# Reading a nanobody interface, mutation by mutation

The target is a nuclear transport factor 2 family protein from Oligoflexus.

Target sequence: MSKTPKEIWEIQHNLVLNFDVDQHAELFAEDGVWEFPRAPQGSKVKLEGRDAIREWVIENAKSSQEAGHRVLGYEEIVIHETSDPSVIVVEFDLHGEVTHTGERFRRSYVQVLRVRDGKIVSLRDYFN

Starting nanobody, numbered sequentially along its chain: EVQLVESGGGLVQAGGSLRLSCVASGITGFIFFMAWYRQPPGNERDWVATIMSSRIEYADSVKGRFTVSRDNAKNTLYLQMNSLEPEDTATYYCWDFWDDIWGQGTLVTVSS

Predicted structure:
Amino acid sequence: MSKTPKEIWEIQHNLVLNFDVDQHAELFAEDGVWEFPRAPQGSKVKLEGRDAIREWVIENAKSSQEAGHRVLGYEEIVIHETSDPSVIVVEFDLHGEVTHTGERFRRSYVQVLRVRDGKIVSLRDYFN
Amino acid sequence: EVQLVESGGGLVQAGGSLRLSCVASGITGFIFFMAWYRQPPGNERDWVATIMSSRIEYADSVKGRFTVSRDNAKNTLYLQMNSLEPEDTATYYCWDFWDDIWGQGTLVTVSS
């Protein structure tokens, strides 16, 4: 039985907390897409395919660790099921810490996640 | 908080080169997901280039002439501009996607 979009979202974010970059990339379909739609006009930042996503996940985790940014957890999680059972919309807050100063930060997200056969085929990632 | 300061603009002849710097400062400064934009006189702000981790994308109008680089130790993003044309005249801005913060801009004027 294939995992639901809600279950996949939960797995993905636990993998982020544990810095499990290999398993994180494996959640995406071979042709999966990760987009950042709030990028300003003209910017065309889009990760197409599992290989590109793996590269980014590895580099993002490394860059975040070098900057001392640590994810502490996720709160205020609201999951909206849609009329398409393969698609959910998730609102949540990421709570993090800058390890060298102890400063806490919070970043709010809205993610639109499409899952097919237990793999992410589309992730639209809105944050600020 | 995070502040972005661009520098390196000035007057240059067509065909010349300039290197712009964008220095990020503040308690949570982070130059991971950044972009360069430019605003020609009397026009809208146009996208120039984006850096996301190690991925760099360029607008077609600057590809091959402009190069983005990053020095994490100095929290500085660079824009190397070569083969400058009068159409490159603009105020150049850096932008931090994570915090949605813009710098004040640095003026580049390319004379014919």

Every structure and binding effect here is computed rather than measured.

## 1. Positions 30 and 53

With F to N at position 30 and S to H at position 53, does the nanobody bind more tightly or more loosely? Far more tightly, the prediction says, and this candidate becomes the parent sequence, the one we build on and compare against.

In CDR1, N30 gives up the phenylalanine's packing against target S63, A67 and H69. In CDR2, where serine only grazed target W56, E59 and N60, H53 rests against all three and hydrogen-bonds to N60. A larger polar ring plausibly suits this helix, though the two mutations share the credit.

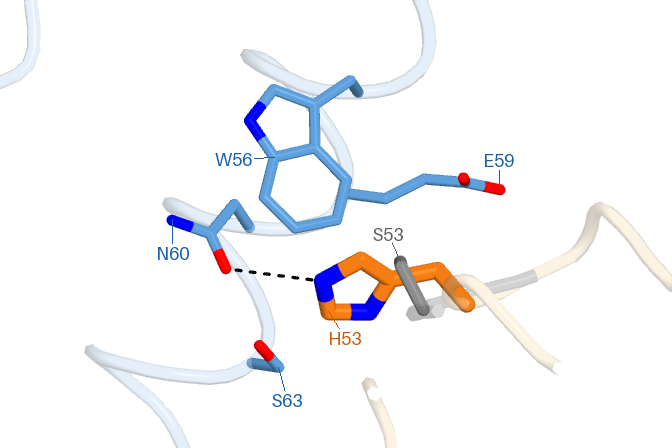
S to H at position 53 beside target W56, E59, N60 and S63, with the old side chain gray, the new one orange and target residues blue. Here and below, any dashes link polar atoms that lie close in one sampled model; the text follows the consensus of the predictions, so the two can differ.

## 2. Position 33

What should we expect from N in place of F, that is, F to N at position 33? Binding is likely much impaired, so the parent sequence stays.

This CDR1 ring lay against target F36, V45 and W56, whereas asparagine finds no lasting partner. Other contacts rearrange, with binder Y37 and T50 losing hydrogen bonds to the target backbone. In this parent sequence, the ring seems to supply useful hydrophobic cover.

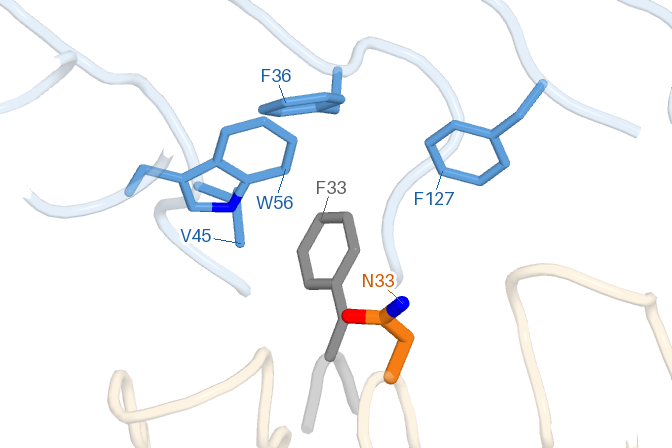
F to N at position 33, with target F36, V45, W56 and F127.

## 3. Position 97

What affinity change is expected for F to I at position 97? A large decrease, and we keep F97.

In CDR3, phenylalanine sat against target A39 and V45; with isoleucine, the nanobody cannot be placed reliably. Both side chains are hydrophobic, so the size or flatness of the ring probably matters.

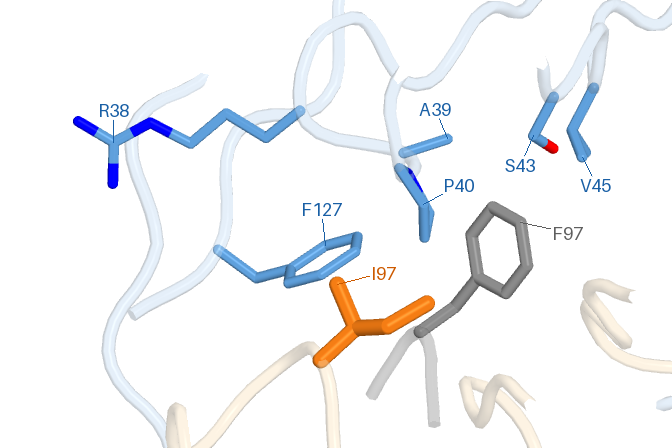
F to I at position 97, with target residues including A39, P40, V45 and F127.

## 4. Position 28

Does predicted binding go down after T to N at position 28? Yes, it does, and the mutation is dropped.

Threonine in CDR1 leaned on target F105, while asparagine holds no steady contact. An amide may be a poorer partner for that ring than threonine's methyl group.

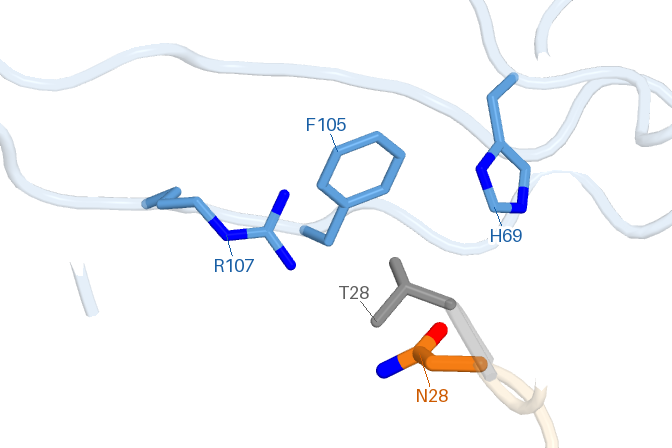
T to N at position 28, near target H69, F105 and R107.

## 5. Position 50

What is predicted for binding after T to S at position 50? Decline, so serine is not adopted.

Both residues hydrogen-bond to the backbone of target S43, but binder M52 loses its packing against target L47 and W56. Threonine's extra methyl may help position its CDR2 neighbor.

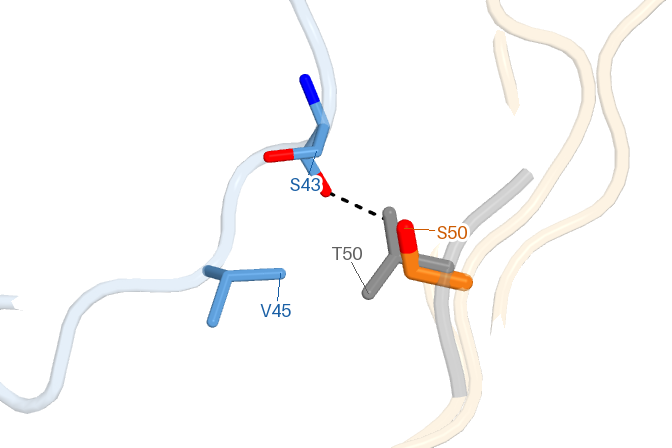
T to S at position 50, beside target S43 and V45.

## 6. Positions 54 and 98

Do S to R at position 54 and W to L at position 98 tighten or loosen binding? They are predicted to loosen it greatly, and neither is kept.

R54 trades serine's hydrogen bonds to target E59 for a salt bridge, but brings its positive charge near target K62. W98 spanned target W56, R107 and F127; leucine packs only against F127, though its backbone hydrogen-bonds to R107. Binder T28 also leaves target F105. Repulsion, lost packing or both could outweigh the new salt bridge.

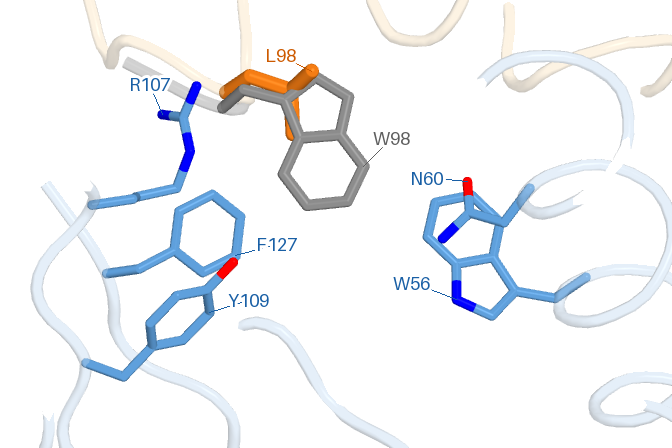
W to L at position 98, with target W56, N60, R107, Y109 and F127.

## 7. Positions 50 and 52

What is the outlook for T to I at position 50 with M to L at position 52? Binding is expected to be badly impaired, and the parent sequence stands.

Threonine bonded to the backbone of target S43, and methionine reached target V45, L47 and W56. This candidate has no dependable pose. It lacks both a hydroxyl and methionine's flexibility, and we cannot tell which matters more.

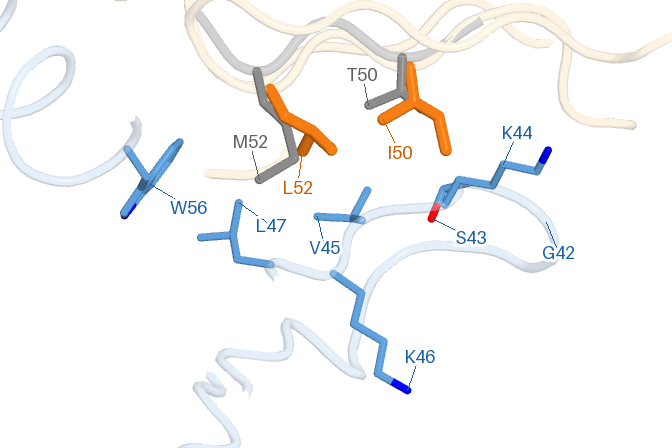
T to I at position 50 and M to L at position 52, laid onto the earlier pose beside target G42 through L47 and W56.

## 8. Positions 50 and 99

How should affinity change with T to Q at position 50 and D to E at position 99? An increase is predicted, making this the new parent sequence.

The longer glutamine moves the hydrogen bond from the backbone of target S43 to that of K44, and also lies against K44. E99 preserves the salt bridge to target R107. Binder T28, F33 and M52 lose packing against target F105, F36 and V45, respectively. Extra reach may help, but neither mutation is isolated here.

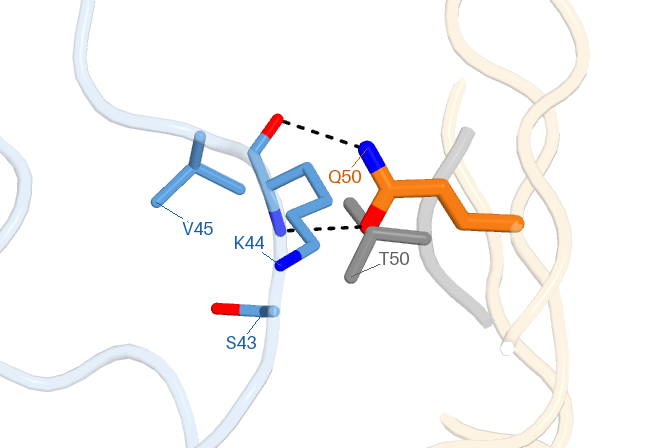
T to Q at position 50, beside target S43, K44 and V45.

## 9. Positions 54 and 97

Does binding fall with S to Y at position 54 and F to Y at position 97? Yes, steeply in the prediction, so both are discarded.

S54 hydrogen-bonded to target E59, and F97 nestled among target F36, V45 and F127. With two tyrosines, no trustworthy arrangement emerges. Either could crowd its site, but there are no contacts to settle it.

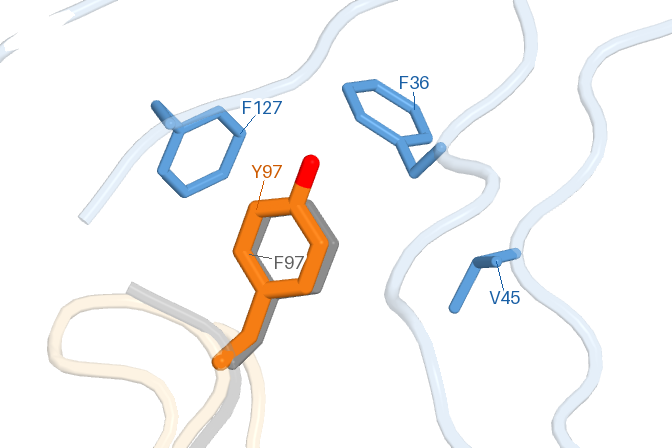
F to Y at position 97, laid onto the earlier pose with target F36, V45 and F127.

## 10. Position 28

What verdict describes the computed effect of T to Q at position 28? Negligible, and we stay with threonine.

In this parent sequence, T28 rests on target E103; glutamine merely brushes target H69, V98 and E103. That exchange appears to matter little.

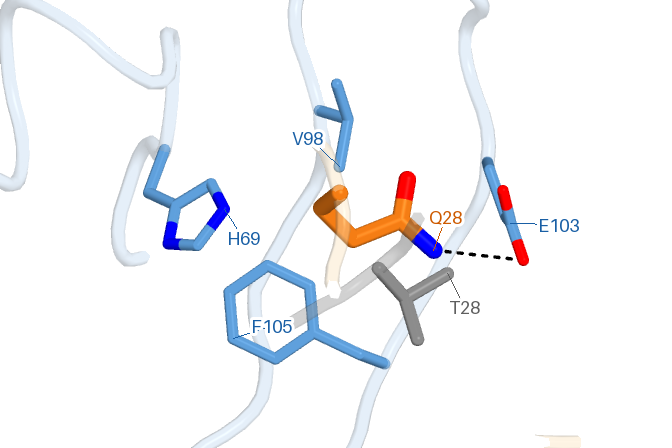
T to Q at position 28, near target H69, V98, E103 and F105.

## 11. Position 50

Is binding tighter or looser with Q to W at position 50? Much looser, as modelled, so Q50 remains.

Tryptophan meets target V45 but forfeits glutamine's hydrogen bond and packing at target K44. Despite some new contacts elsewhere, binder W47 loses target K44, binder F97 loses target V45, and binder Y37 loses its bond to target Q41. The bulky ring seems to disturb the fit along this loop.

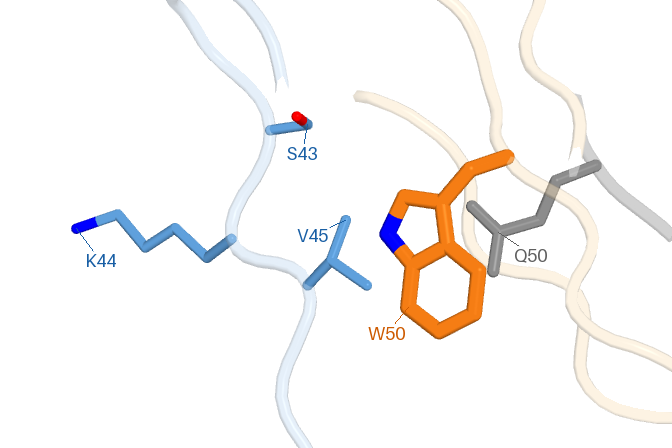
Q to W at position 50, beside target S43, K44 and V45.

## 12. Positions 27 and 97

What outcome do you expect from I to T at position 27 with F to D at position 97? Severely impaired binding is predicted, and neither carries forward.

I27 hardly reached target E103, whereas F97 engaged target F36, V45 and F127. The candidate finds no convincing pose. Putting a charge in that hydrophobic site is the likelier cause, although the pairing prevents certainty.

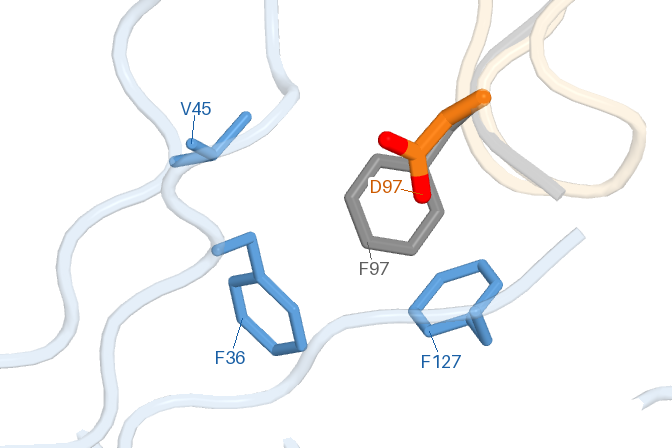
F to D at position 97, laid onto the earlier pose with target F36, V45 and F127.

## 13. Position 97

What happens to expected affinity with F to W at position 97? It decreases sharply, leaving the parent sequence unchanged.

Phenylalanine's contacts with target F36, V45 and F127 give way to an uncertain placement of the nanobody. Aromatic character alone appears insufficient, perhaps because the double ring is too large.

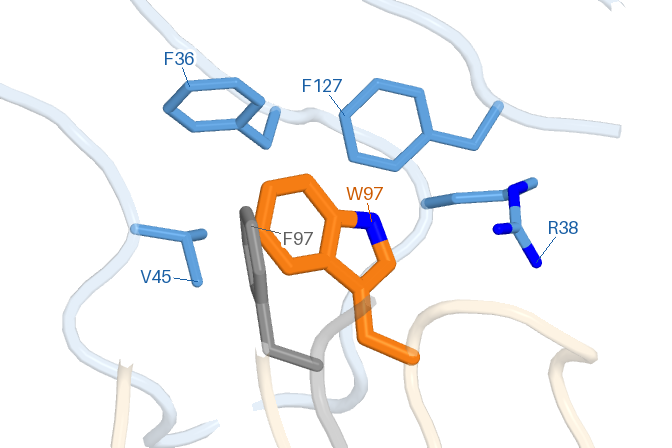
F to W at position 97, with target F36, R38, V45 and F127.

## 14. Position 52

Does computed binding go down with M to I at position 52? Yes, a long way, so methionine stays.

Both side chains touch target W56, but binder S54 loses its hydrogen bond to target E59. Branching near the backbone may distort CDR2, though the contacts hardly explain so large a drop.

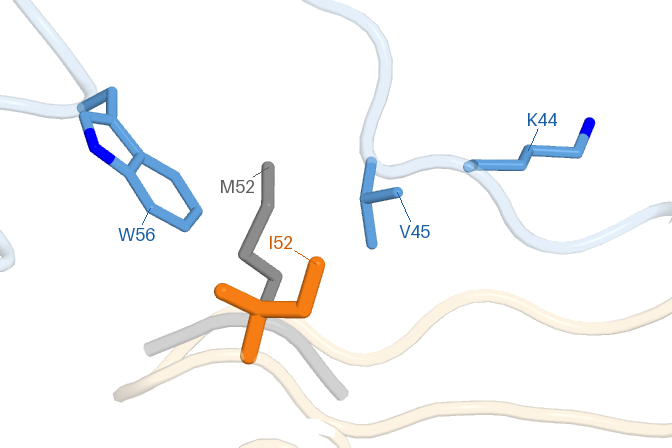
M to I at position 52, beside target K44, V45 and W56.

## 15. Positions 53 and 98

Briefly, what follows from H to N at position 53 and W to F at position 98? A large predicted decline, and we retain neither.

N53 still touches target E59 but lacks histidine's hydrogen bonds to target N60 and S63. F98 keeps tryptophan's partners, target W56, R107 and F127. The visible losses point toward position 53, yet the smaller ring at 98 could also contribute.

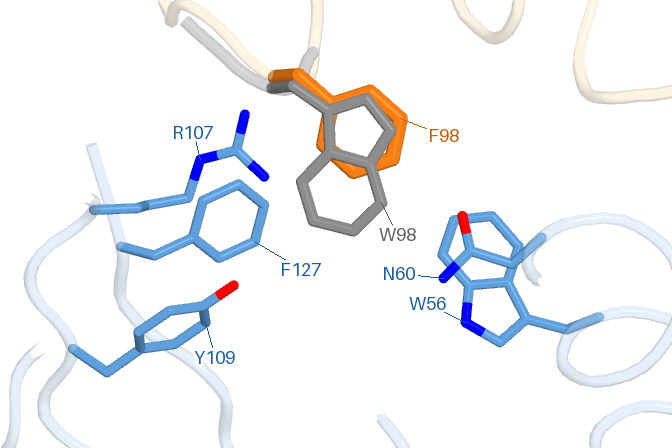
W to F at position 98, with target W56, N60, R107, Y109 and F127.

## 16. Position 33

In the present parent sequence, does F to N at position 33 give tighter or looser binding? Tighter, by prediction, and this candidate takes over as the parent sequence.

The same mutation was very costly in candidate 2, when F33 touched target F36, V45 and W56. With binder Q50 and E99 in place, the ring touches only V45, so there is probably less to lose. N33 just skims target W56, while binder M52 regains target V45 and binder T28 settles against target H69 and F105. A mutation's value depends on the sequence around it.

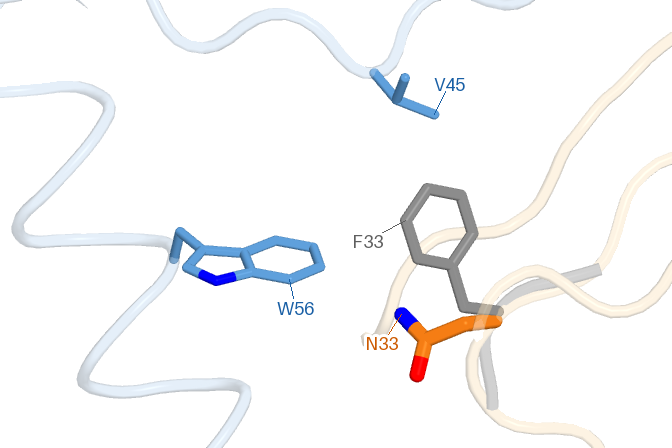
F to N at position 33, with target V45 and W56.

## 17. Positions 32 and 50

What is the forecast for F to L at position 32 with Q to T at position 50? Binding is expected to be greatly impaired, so both are set aside.

L32 keeps target S63 but loses A67, and T50 rests on target P40 instead of bonding to K44. The nanobody shifts, gaining packing around target P40, while binder Y37 loses bonds to the backbone of target P40 and S43, and binder W47 leaves target K44. The new packing apparently cannot repay those losses.

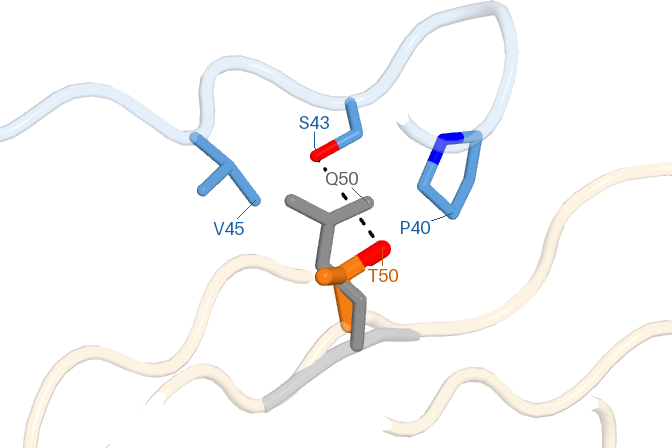
Q to T at position 50, with the old binder laid onto the new pose beside target P40, S43 and V45.

## 18. Position 97

What affinity change is expected from F to Y at position 97 alone? A large decrease, and F97 stays.

Phenylalanine fitted among target F36, V45, W56 and F127; with tyrosine, no reliable complex is modelled. The only addition is a hydroxyl, which may lack room or a polar partner there.

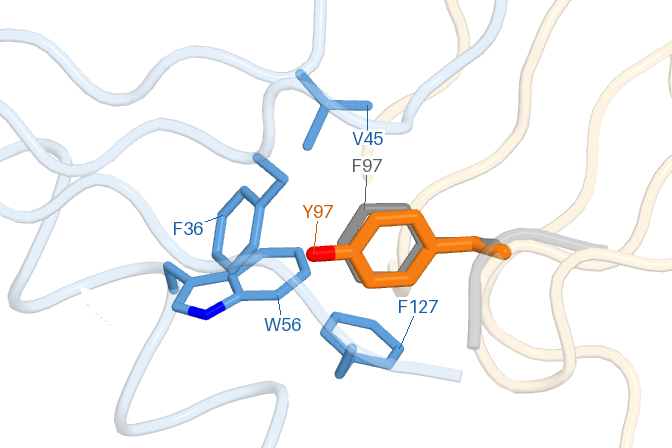
F to Y at position 97, with target F36, V45, W56 and F127.

## What does this target want from a binder?

Candidate 16 is the best overall, with a confidently modelled interface and far better predicted binding than the start. It carries F to N at positions 30 and 33, T to Q at position 50, S to H at position 53 and D to E at position 99.

Final sequence: EVQLVESGGGLVQAGGSLRLSCVASGITGNIFNMAWYRQPPGNERDWVAQIMHSRIEYADSVKGRFTVSRDNAKNTLYLQMNSLEPEDTATYYCWDFWEDIWGQGTLVTVSS

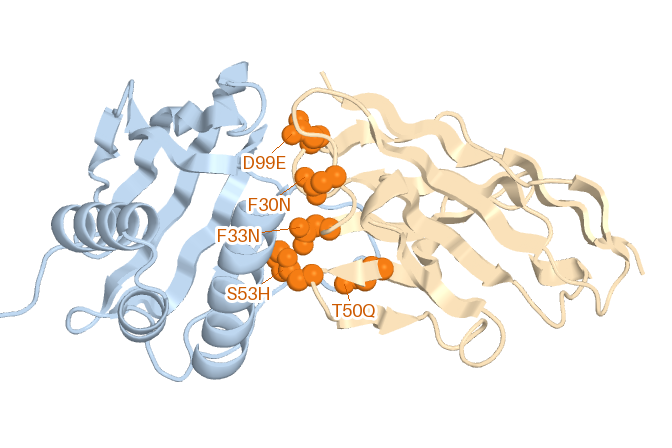
The whole final complex, with the target pale blue, the binder pale orange and side chains that differ from the start as orange spheres.

The predictions favor a closely fitted hydrophobic center: phenylalanine at binder position 97 among target F36, V45, W56 and F127, flexible methionine at 52 against target V45 and W56, and probably tryptophan at 98.

Around it, they favor polar side chains that reach their partners. Binder H53 and S54 hydrogen-bond to the helix bearing target E59, N60 and S63. Binder Q50 and framework Y37 bond to the backbone of the target loop from P40 to K44, with binder W47 and W95 packed alongside. Acidic binder E99 and D100 pair with target R107 and R38, respectively.

They disfavor every replacement tried for F97, isoleucine at 52, serine or tryptophan at 50, and asparagine at 28. At position 33, they favor asparagine only in the sequence that already holds Q50 and E99, so a rejected mutation can deserve another look once its surroundings change.